# Mutations in a minibinder against an IrrE N-terminal-like domain-containing protein

The target is an IrrE N-terminal-like domain-containing protein from Pseudomonadota.

Target sequence: MTAHRSKVRAFAWLGLFVCLAAAGLPAREARAENVPTPEEYVDHVGGDAHVLAPGELKLDGRQQVCGQRPTVIDSQLDDYGAAYPGFLILNPRLLSQVTTAVKQWIFAHECGHQFRGPDEEAADCFAVQRGRRMGWLDEQGLEEICTFITPSKGGSMHFSGAHRCEYMRKCYADPSVR

Starting binder sequence: ETFESLKKELEDLIAEHSAMENPEANAGIATRQANSVKDRAEATPLTKEQKKELLALMFKLMKITMPPGI

Modelled complex:
Amino acid sequence: MTAHRSKVRAFAWLGLFVCLAAAGLPAREARAENVPTPEEYVDHVGGDAHVLAPGELKLDGRQQVCGQRPTVIDSQLDDYGAAYPGFLILNPRLLSQVTTAVKQWIFAHECGHQFRGPDEEAADCFAVQRGRRMGWLDEQGLEEICTFITPSKGGSMHFSGAHRCEYMRKCYADPSVR
Amino acid sequence: ETFESLKKELEDLIAEHSAMENPEANAGIATRQANSVKDRAEATPLTKEQKKELLALMFKLMKITMPPGI
């Protein structure tokens, strides 16, 4: 009567797992996407300018998102909004003068430049199709946008407001929108 | 590589893009050119004031090629 003791001790291989924190590479990501960065913009222009993180922006209580892109608030911007590579800028002073639908359209237009490039018709089309798909834009909102832009006579940078409105109506109604 | 060479490159790019009929059509190219200067500036011993001056020129270049506002 002898119990055979087979002792196989599996030593877990003590893998020296040195997790080097990847937190040391933020500069590479900033250079890859932004020239300048939102923070460099704010430092350059001064005044009340500041950065809102992705998802922090609300327009009339409504959250605004453009992928992972931050938004700079700058009341001294010489327009309602602007699009730099990798971030947007909004002028709250000018936005206070327009309806909620127009505010959202201005943001969506600048966001359109992040996805569709510099073409103004592509940004306009992106804005109204996104607004319809996401549910914040209806036909009344489109009429408010059209009323907002129609007085513009156009120039070298934009078609007339009437032309832009006609084009956006076609984009809004496009059955292929996904 | 010096401050003066980086500054001159940006000034030449600003002049080149400003002379185009549709500078916004080349916004992607201008962005790559600005990134190239920025990367080389970061590798160059520059004062804080020199870095600010180059950044201001990069803003000017980008503004020329950015889409118009609303």
């Amino acid at each position: 009567m002898t119990a055979h003791r087979s002792k196989v001790r599996a030593f877990a291989w003590l893998g020296l797992f040195v997790c080097l924190a990847a937190a040391g590479l933020p500069a590479r990501e900033a250079r890859a996407e932004n020239v300048p960065t939102p923070e460099e913009y704010v430092d350059h222009v001064g005044g009340d300018a500041h950065v809102l993180a992705p998802g922090e922006l609300k327009l009339d209580g409504r959250q605004q998102v453009c992928g992972q892109r931050p938004t700079v608030i700058d009341s001294q911007l010489d327009d309602y909004g602007a699009a730099y590579p990798g971030f947007l800028i909004l002028n709250p002073r000018l936005l206070s003068q327009v309806t909620t639908a127009v505010k959202q359209w201005i943001f969506a237009h600048e966001c359109g430049h992040q996805f569709r490039g510099p073409d103004e018709e592509a940004a306009d089309c992106f804005a109204v199709q996104r607004g319809r798909r996401m549910g914040w834009l209806d036909e009344q909102g489109l009429e408010e946008i059209c009323t907002f832009i129609t007085p513009s006579k156009g120039g070298s940078m934009h078609f007339s407001g009437a032309h832009r409105c006609e084009y956006m109506r076609k984009c809004y109604a496009d059955p292929s929108v996904r | 590589e010096t401050f003066e060479s980086l500054k001159k490159e940006l000034e030449d790019l600003i002049a080149e893009h400003s002379a185009m009929e549709n500078p916004e059509a080349n916004a992607g190219i201008a962005t790559r050119q600005a990134n190239s200067v920025k990367d080389r500036a970061e590798a160059t011993p520059l004062t804080k004031e020199q870095k600010k001056e180059l950044l201001a020129l990069m803003f000017k270049l980008m503004k020329i090629t950015m889409p118009p506002g609303i």

All structures and changes in binding described here are computed predictions, unconfirmed by measurement.

1. Does N35S help or hurt? It helps predicted binding greatly, and this variant becomes the incumbent, the design on which the next mutation is made. In the binder's second helix, Asn35 rests against target Val35. Serine instead hydrogen bonds to the backbone of target Asn34 and Val35, while binder Arg32 gains contact with target Glu33. A smaller side chain plausibly lets the helix fit more closely against this target loop.

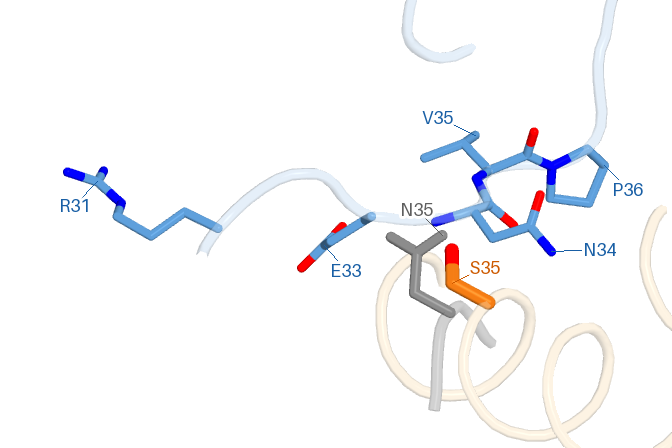
N35S, with the old side chain in gray, the new one in orange, and target residues including Glu33, Asn34 and Val35 in blue. Dashes in these pictures mark polar contacts in a single prediction; only those that persist from model to model count as bonds in the text.

2. How does E24S/G69Y alter the way the binder recognises the target? Predicted recognition improves, and both mutations carry forward. Binder residue 24 touches target Met157 before and after. In the binder's tail, Gly69 offers a backbone hydrogen bond to target His158, whereas tyrosine reaches target Trp105, Ile106 and His109 and hydrogen bonds to Glu110. Filling that site may help, as may shortening residue 24, but their effects cannot be separated.

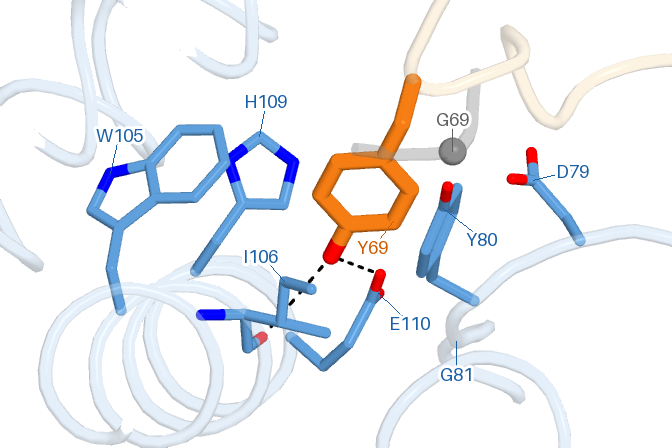
G69Y near target Asp79, Trp105, Ile106, His109 and Glu110, with the old binder laid onto the new pose.

3. Will the target be bound less tightly after P67Y/Y69D? Yes, far less tightly by prediction, so the incumbent stays. Binder residue 67 moves from target Glu120, Met157 and His158 toward Ala83, His113 and Pro118, and the pose shifts. Binder Asp69 gives up the tyrosine's contacts around target Trp105 and brings a negative charge close to target Asp79 and Glu110. Repulsion is a reasonable suspect, though losing the proline may also matter.

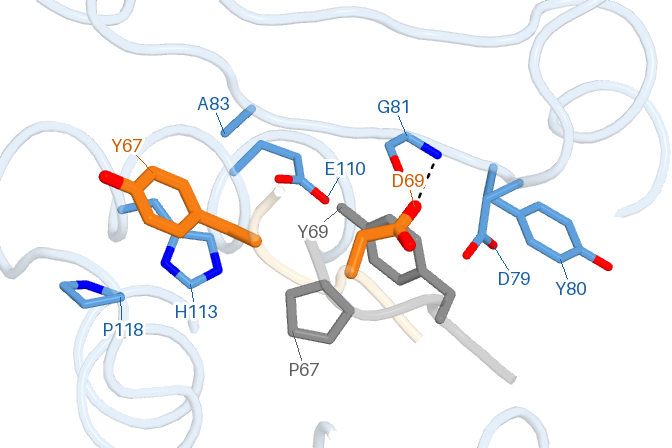
P67Y/Y69D near target Asp79, Ala83, Glu110, His113 and Pro118, with the old binder laid onto the new pose.

4. Does M66A make a better binder, a worse one or an equivalent? A better one is predicted, and it becomes the incumbent. Alanine keeps the methionine's contact with target Tyr84. Nearby, binder Met62, Pro67 and Pro68 gain contacts with target Pro85, His113 and Glu120 respectively, while binder Pro23 and Ser24 draw away from target Met157. Removing bulk may let the tail settle against the surface.

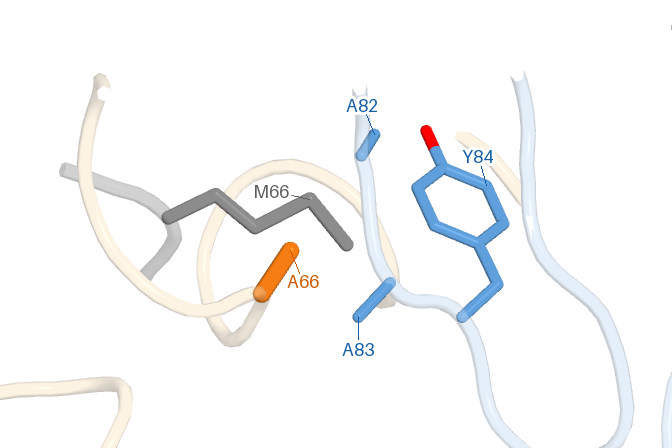
M66A beside target Ala82, Ala83 and Tyr84.

5. Does the binder hold the target better with E21I/A56T/F59L? No, predicted binding is much worse, and the set is dropped. In the binder's third helix, Phe59 lies against target Pro36, Glu40, Tyr41, His44 and Tyr84; leucine retains only Pro36 and His44. Binder Thr56 meets target His44 more fully than alanine does, Ile21 finds no lasting partner, and the pose shifts. Thinner packing at position 59 could contribute, but no mutation can be blamed individually.

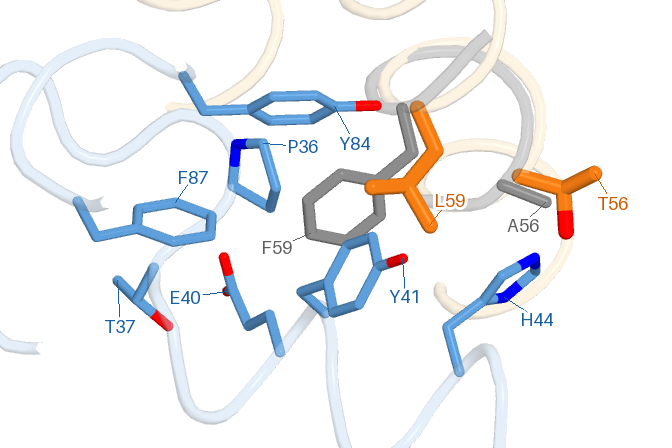
A56T/F59L with target Pro36, Glu40, Tyr41, His44 and Tyr84.

6. What effect does Y69G/I70F have on affinity? The prediction shows no discernible effect, and the incumbent stands. By now binder Tyr69 lies against target Asp78 and Asp79, and it is binder Ile70 that meets target Trp105 and His109. Glycine surrenders most of the tyrosine's contact, while phenylalanine extends to target Tyr80, Gly81, Ile106 and Glu110. Gain and loss may cancel, or neither may matter much.

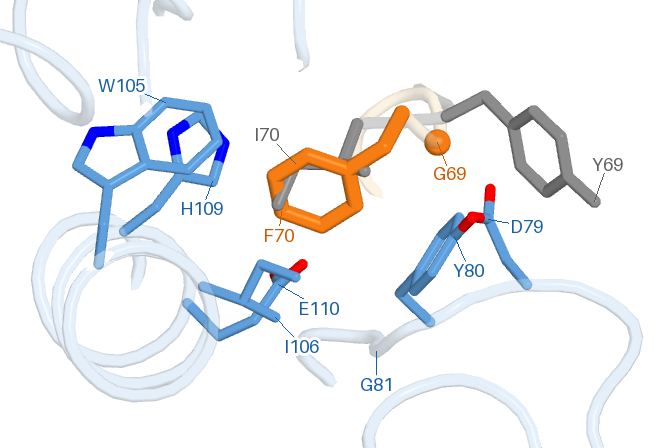
Y69G/I70F among target Asp79, Tyr80, Trp105, Ile106 and His109.

7. Is A34I/F59I/Y69G a help or a hindrance? A help to predicted binding, and all three mutations enter the incumbent. Binder Ile34 reaches target Val35, where alanine has no stable contact. Binder Ile59 keeps target Pro36, Tyr41 and His44 but lets go of Glu40 and Tyr84, and the backbone of binder Gly69 hydrogen bonds to target His158. The added hydrophobic contact at position 34 is an appealing explanation, although the credit belongs to the set.

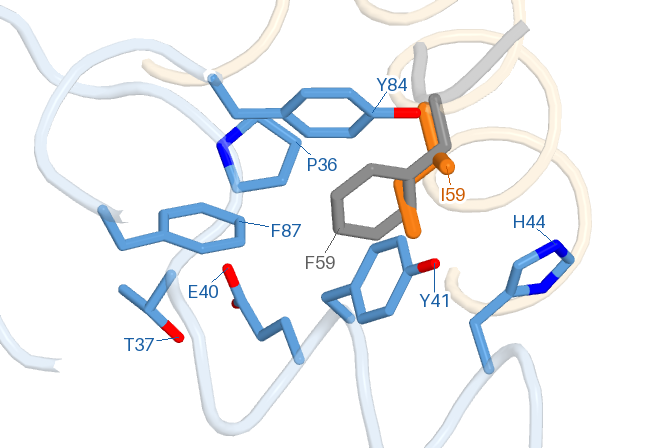
F59I with target Pro36, Glu40, Tyr41, His44 and Tyr84.

8. How does P67K change recognition of the target? Modelled recognition worsens, so proline stays. Binder Pro67 nestles against target His113 and Pro118, whereas lysine only grazes target Met157. Its neighbour in the binder, Pro68, also loses target Glu120 and His158. Proline's compact ring and restricted backbone probably both supply contact and position the tail, which a flexible, charged lysine would do poorly.

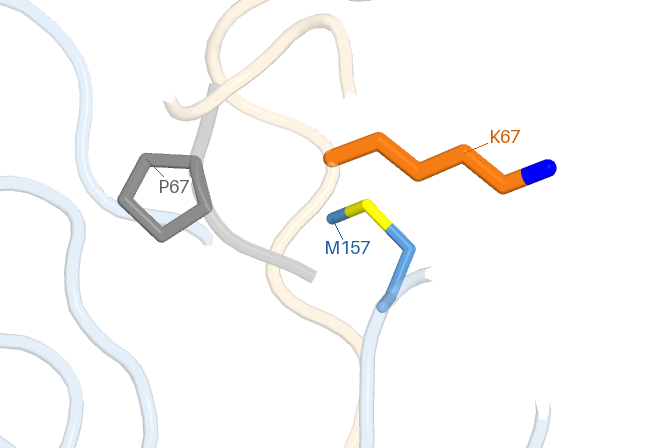
P67K and target Met157, with the old binder laid onto the new pose.

9. Will E42H/M62V loosen the binder's hold? Yes, weaker binding is predicted, and neither mutation is kept. Binder Glu42 hydrogen bonds to target Asn34, while histidine makes no persistent contact. Binder Met62 spans target Pro36, Tyr84 and Phe87, and the shorter valine misses Phe87. Binder Ser35 also loses its bond to the target backbone. Either the polar losses or the reduced hydrophobic reach could account for the decline.

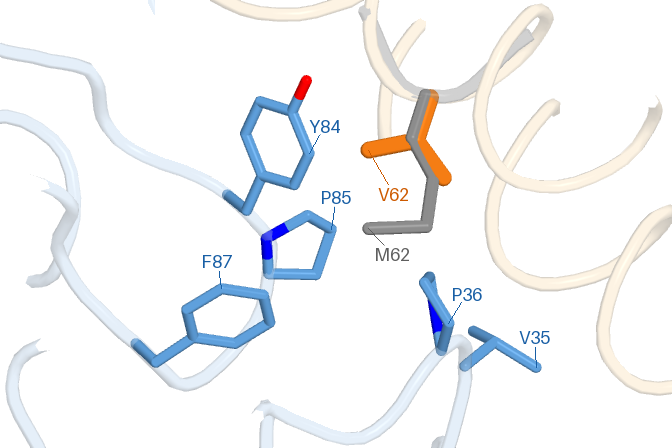
M62V beside target Pro36, Tyr84, Pro85 and Phe87.

10. Is the binder better, worse or equivalent with S35V? Equivalent in the prediction, and the incumbent keeps serine. Valine still touches target Glu33 and Asn34 but cannot make the serine's hydrogen bonds to them. This refines the lesson of step 1: since those bonds can go without evident cost, serine's advantage over asparagine may owe more to compact shape than to its hydroxyl.

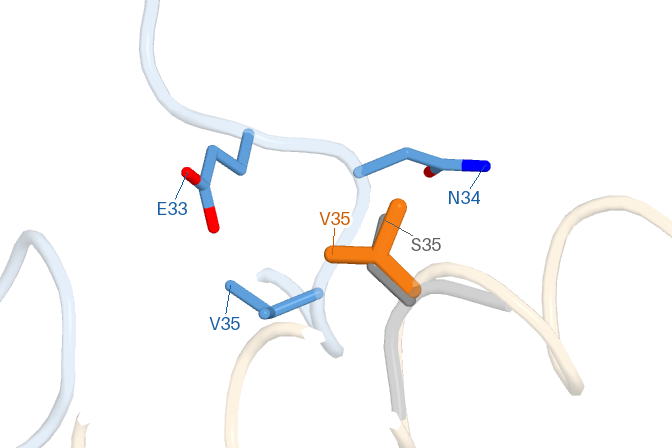
S35V against target Glu33, Asn34 and Val35.

11. Is the target bound better with S24K? No, computed binding is far worse, and the mutation is discarded. Binder Ser24 only brushes target Pro118 and Met157, and lysine makes fuller contact with Met157. Farther along the helix, binder Thr31 and Ser35 lose packing against target Glu33, although binder Asp39 gains a salt bridge to target Arg31. The long side chain may disturb how the helix sits, but the contacts do not readily explain so large a penalty.

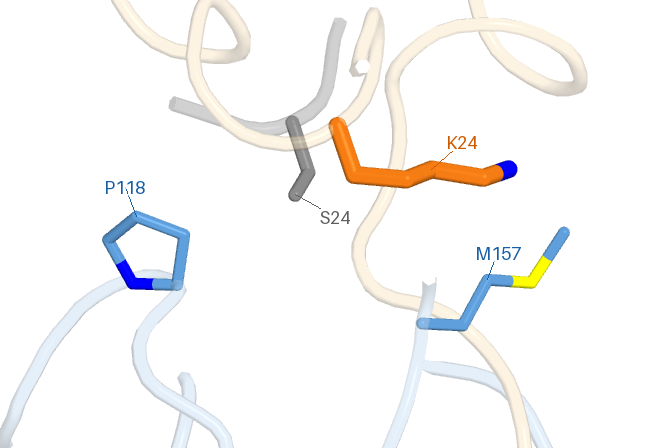
S24K near target Pro118 and Met157.

12. What does D39E/I70F do to affinity? Nothing discernible in the prediction, so the incumbent remains. Binder Asp39 hydrogen bonds to target Asn34, which the longer glutamate scarcely contacts. At the binder's tip, phenylalanine keeps target Trp105, Ile106 and His109, trading Phe148 and a backbone bond to Arg164 for contact with Tyr80 and Glu110. Both mutations look tolerable, though a pair can hide opposing effects.

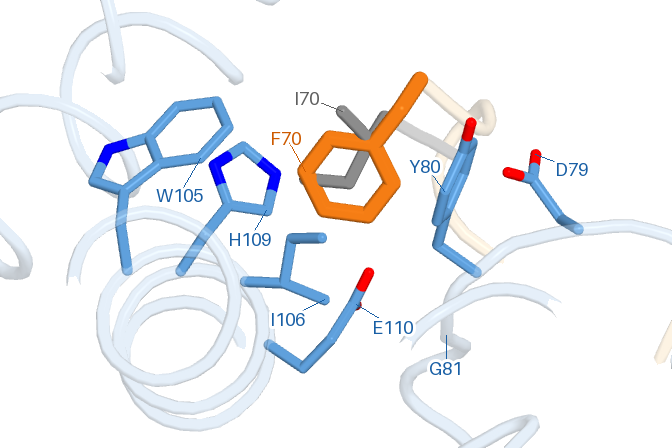
I70F among target Tyr80, Trp105, Ile106, His109 and Glu110.

13. Does I70F alone help or hurt? Neither, as predicted binding is about the same, and isoleucine is retained. Phenylalanine makes the same exchange of contacts as in step 12, preserving the backbone bond to target Asp79 and the packing around target Trp105. The site seems to accept either an aliphatic or an aromatic hydrophobic side chain. By comparison, D39E appears close to neutral too.

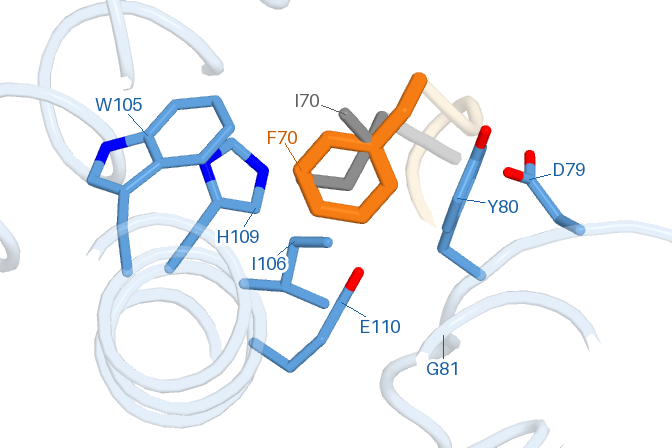
I70F with target Asp79, Trp105, Ile106 and His109.

14. How is recognition altered by S24T/P67I/I70D? It is predicted to worsen sharply, and the incumbent is unchanged. Binder Thr24 has no consistent partner, while Ile67 keeps the proline's contacts and adds a backbone bond to target Ala83. Binder Asp70 loses target Ile106, His109 and Phe148, and it forms a salt bridge with target Arg164 while approaching the like-charged Glu120. Placing a carboxylate at a largely hydrophobic site is a likely cost, though the other mutations may contribute.

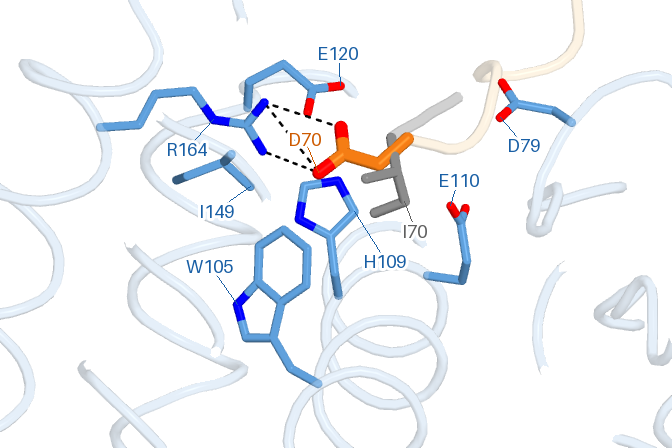
I70D near target Trp105, His109, Glu120 and Arg164.

15. Will binding be less tight after S24K/P67Y/G69D? Yes, it is computed to be much less tight, and none of these is kept. Binder Lys24 again meets target Met157, and Tyr67 adds contacts with target Ala83 and Gly117. Binder Asp69 trades the glycine's bond to target His158 for backbone bonds to Gly81 and Glu110, but sits close to the negative charges of target Asp79 and Glu110. Repulsion would fit step 3, yet S24K is very costly alone, so the aspartate's share is uncertain.

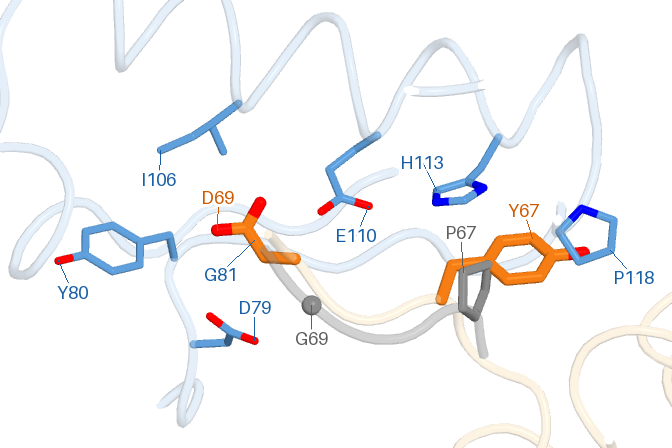
P67Y/G69D with target Asp79, Gly81, Glu110, His113 and Pro118.

16. Does K38Y give a better, worse or equivalent binder? An equivalent one by prediction, so lysine stays. Binder Lys38 lies along target Asn34, Val35 and Pro36 and forms a salt bridge with Glu40. Tyrosine covers the same stretch and hydrogen bonds to target Glu40 instead. A long side chain with a hydrogen bond donor at its tip appears sufficient, even without a positive charge.

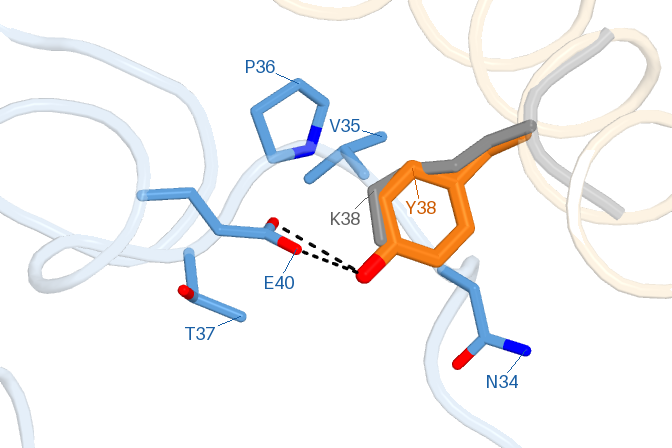
K38Y alongside target Asn34, Val35, Pro36 and Glu40.

The best design overall is the incumbent from step 7, predicted to bind far better than the start and modelled with a confident interface. It carries E24S/A34I/N35S/F59I/M66A, with position 69 back at glycine.

Final binder sequence: ETFESLKKELEDLIAEHSAMENPSANAGIATRQISSVKDRAEATPLTKEQKKELLALMIKLMKITAPPGI

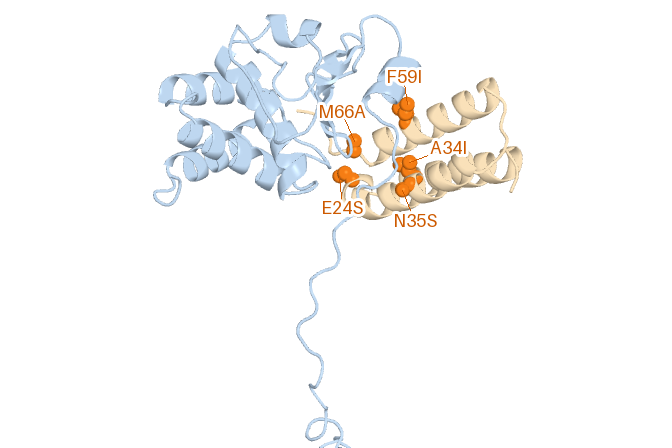
The whole final complex, with the target in pale blue, the binder in pale orange and the side chains that differ from the start as orange spheres.

What, then, does this target want from a binder? Along the target loop from Glu33 to Pro36, the predictions favor a compact serine or valine at binder position 35 and a lysine or tyrosine at 38 that reaches target Glu40. Hydrophobic binder residues Ile34, Leu55, Ile59 and Met62 cover the surface around target Val35, Pro36, Tyr41 and Tyr84, although none is tested alone. At the tail, the predictions favor alanine over methionine at 66, proline at 67, and isoleucine or phenylalanine at 70 against target Trp105, Ile106 and His109. Position 69 accommodates glycine or tyrosine.

The predictions argue most directly against lysine at binder positions 24 and 67. With less certainty, because the evidence comes from combined mutations, they also disfavor E42H/M62V, E21I/A56T/F59L, and aspartate at 69 or 70, where the binder's tail runs close to the target's own acidic side chains.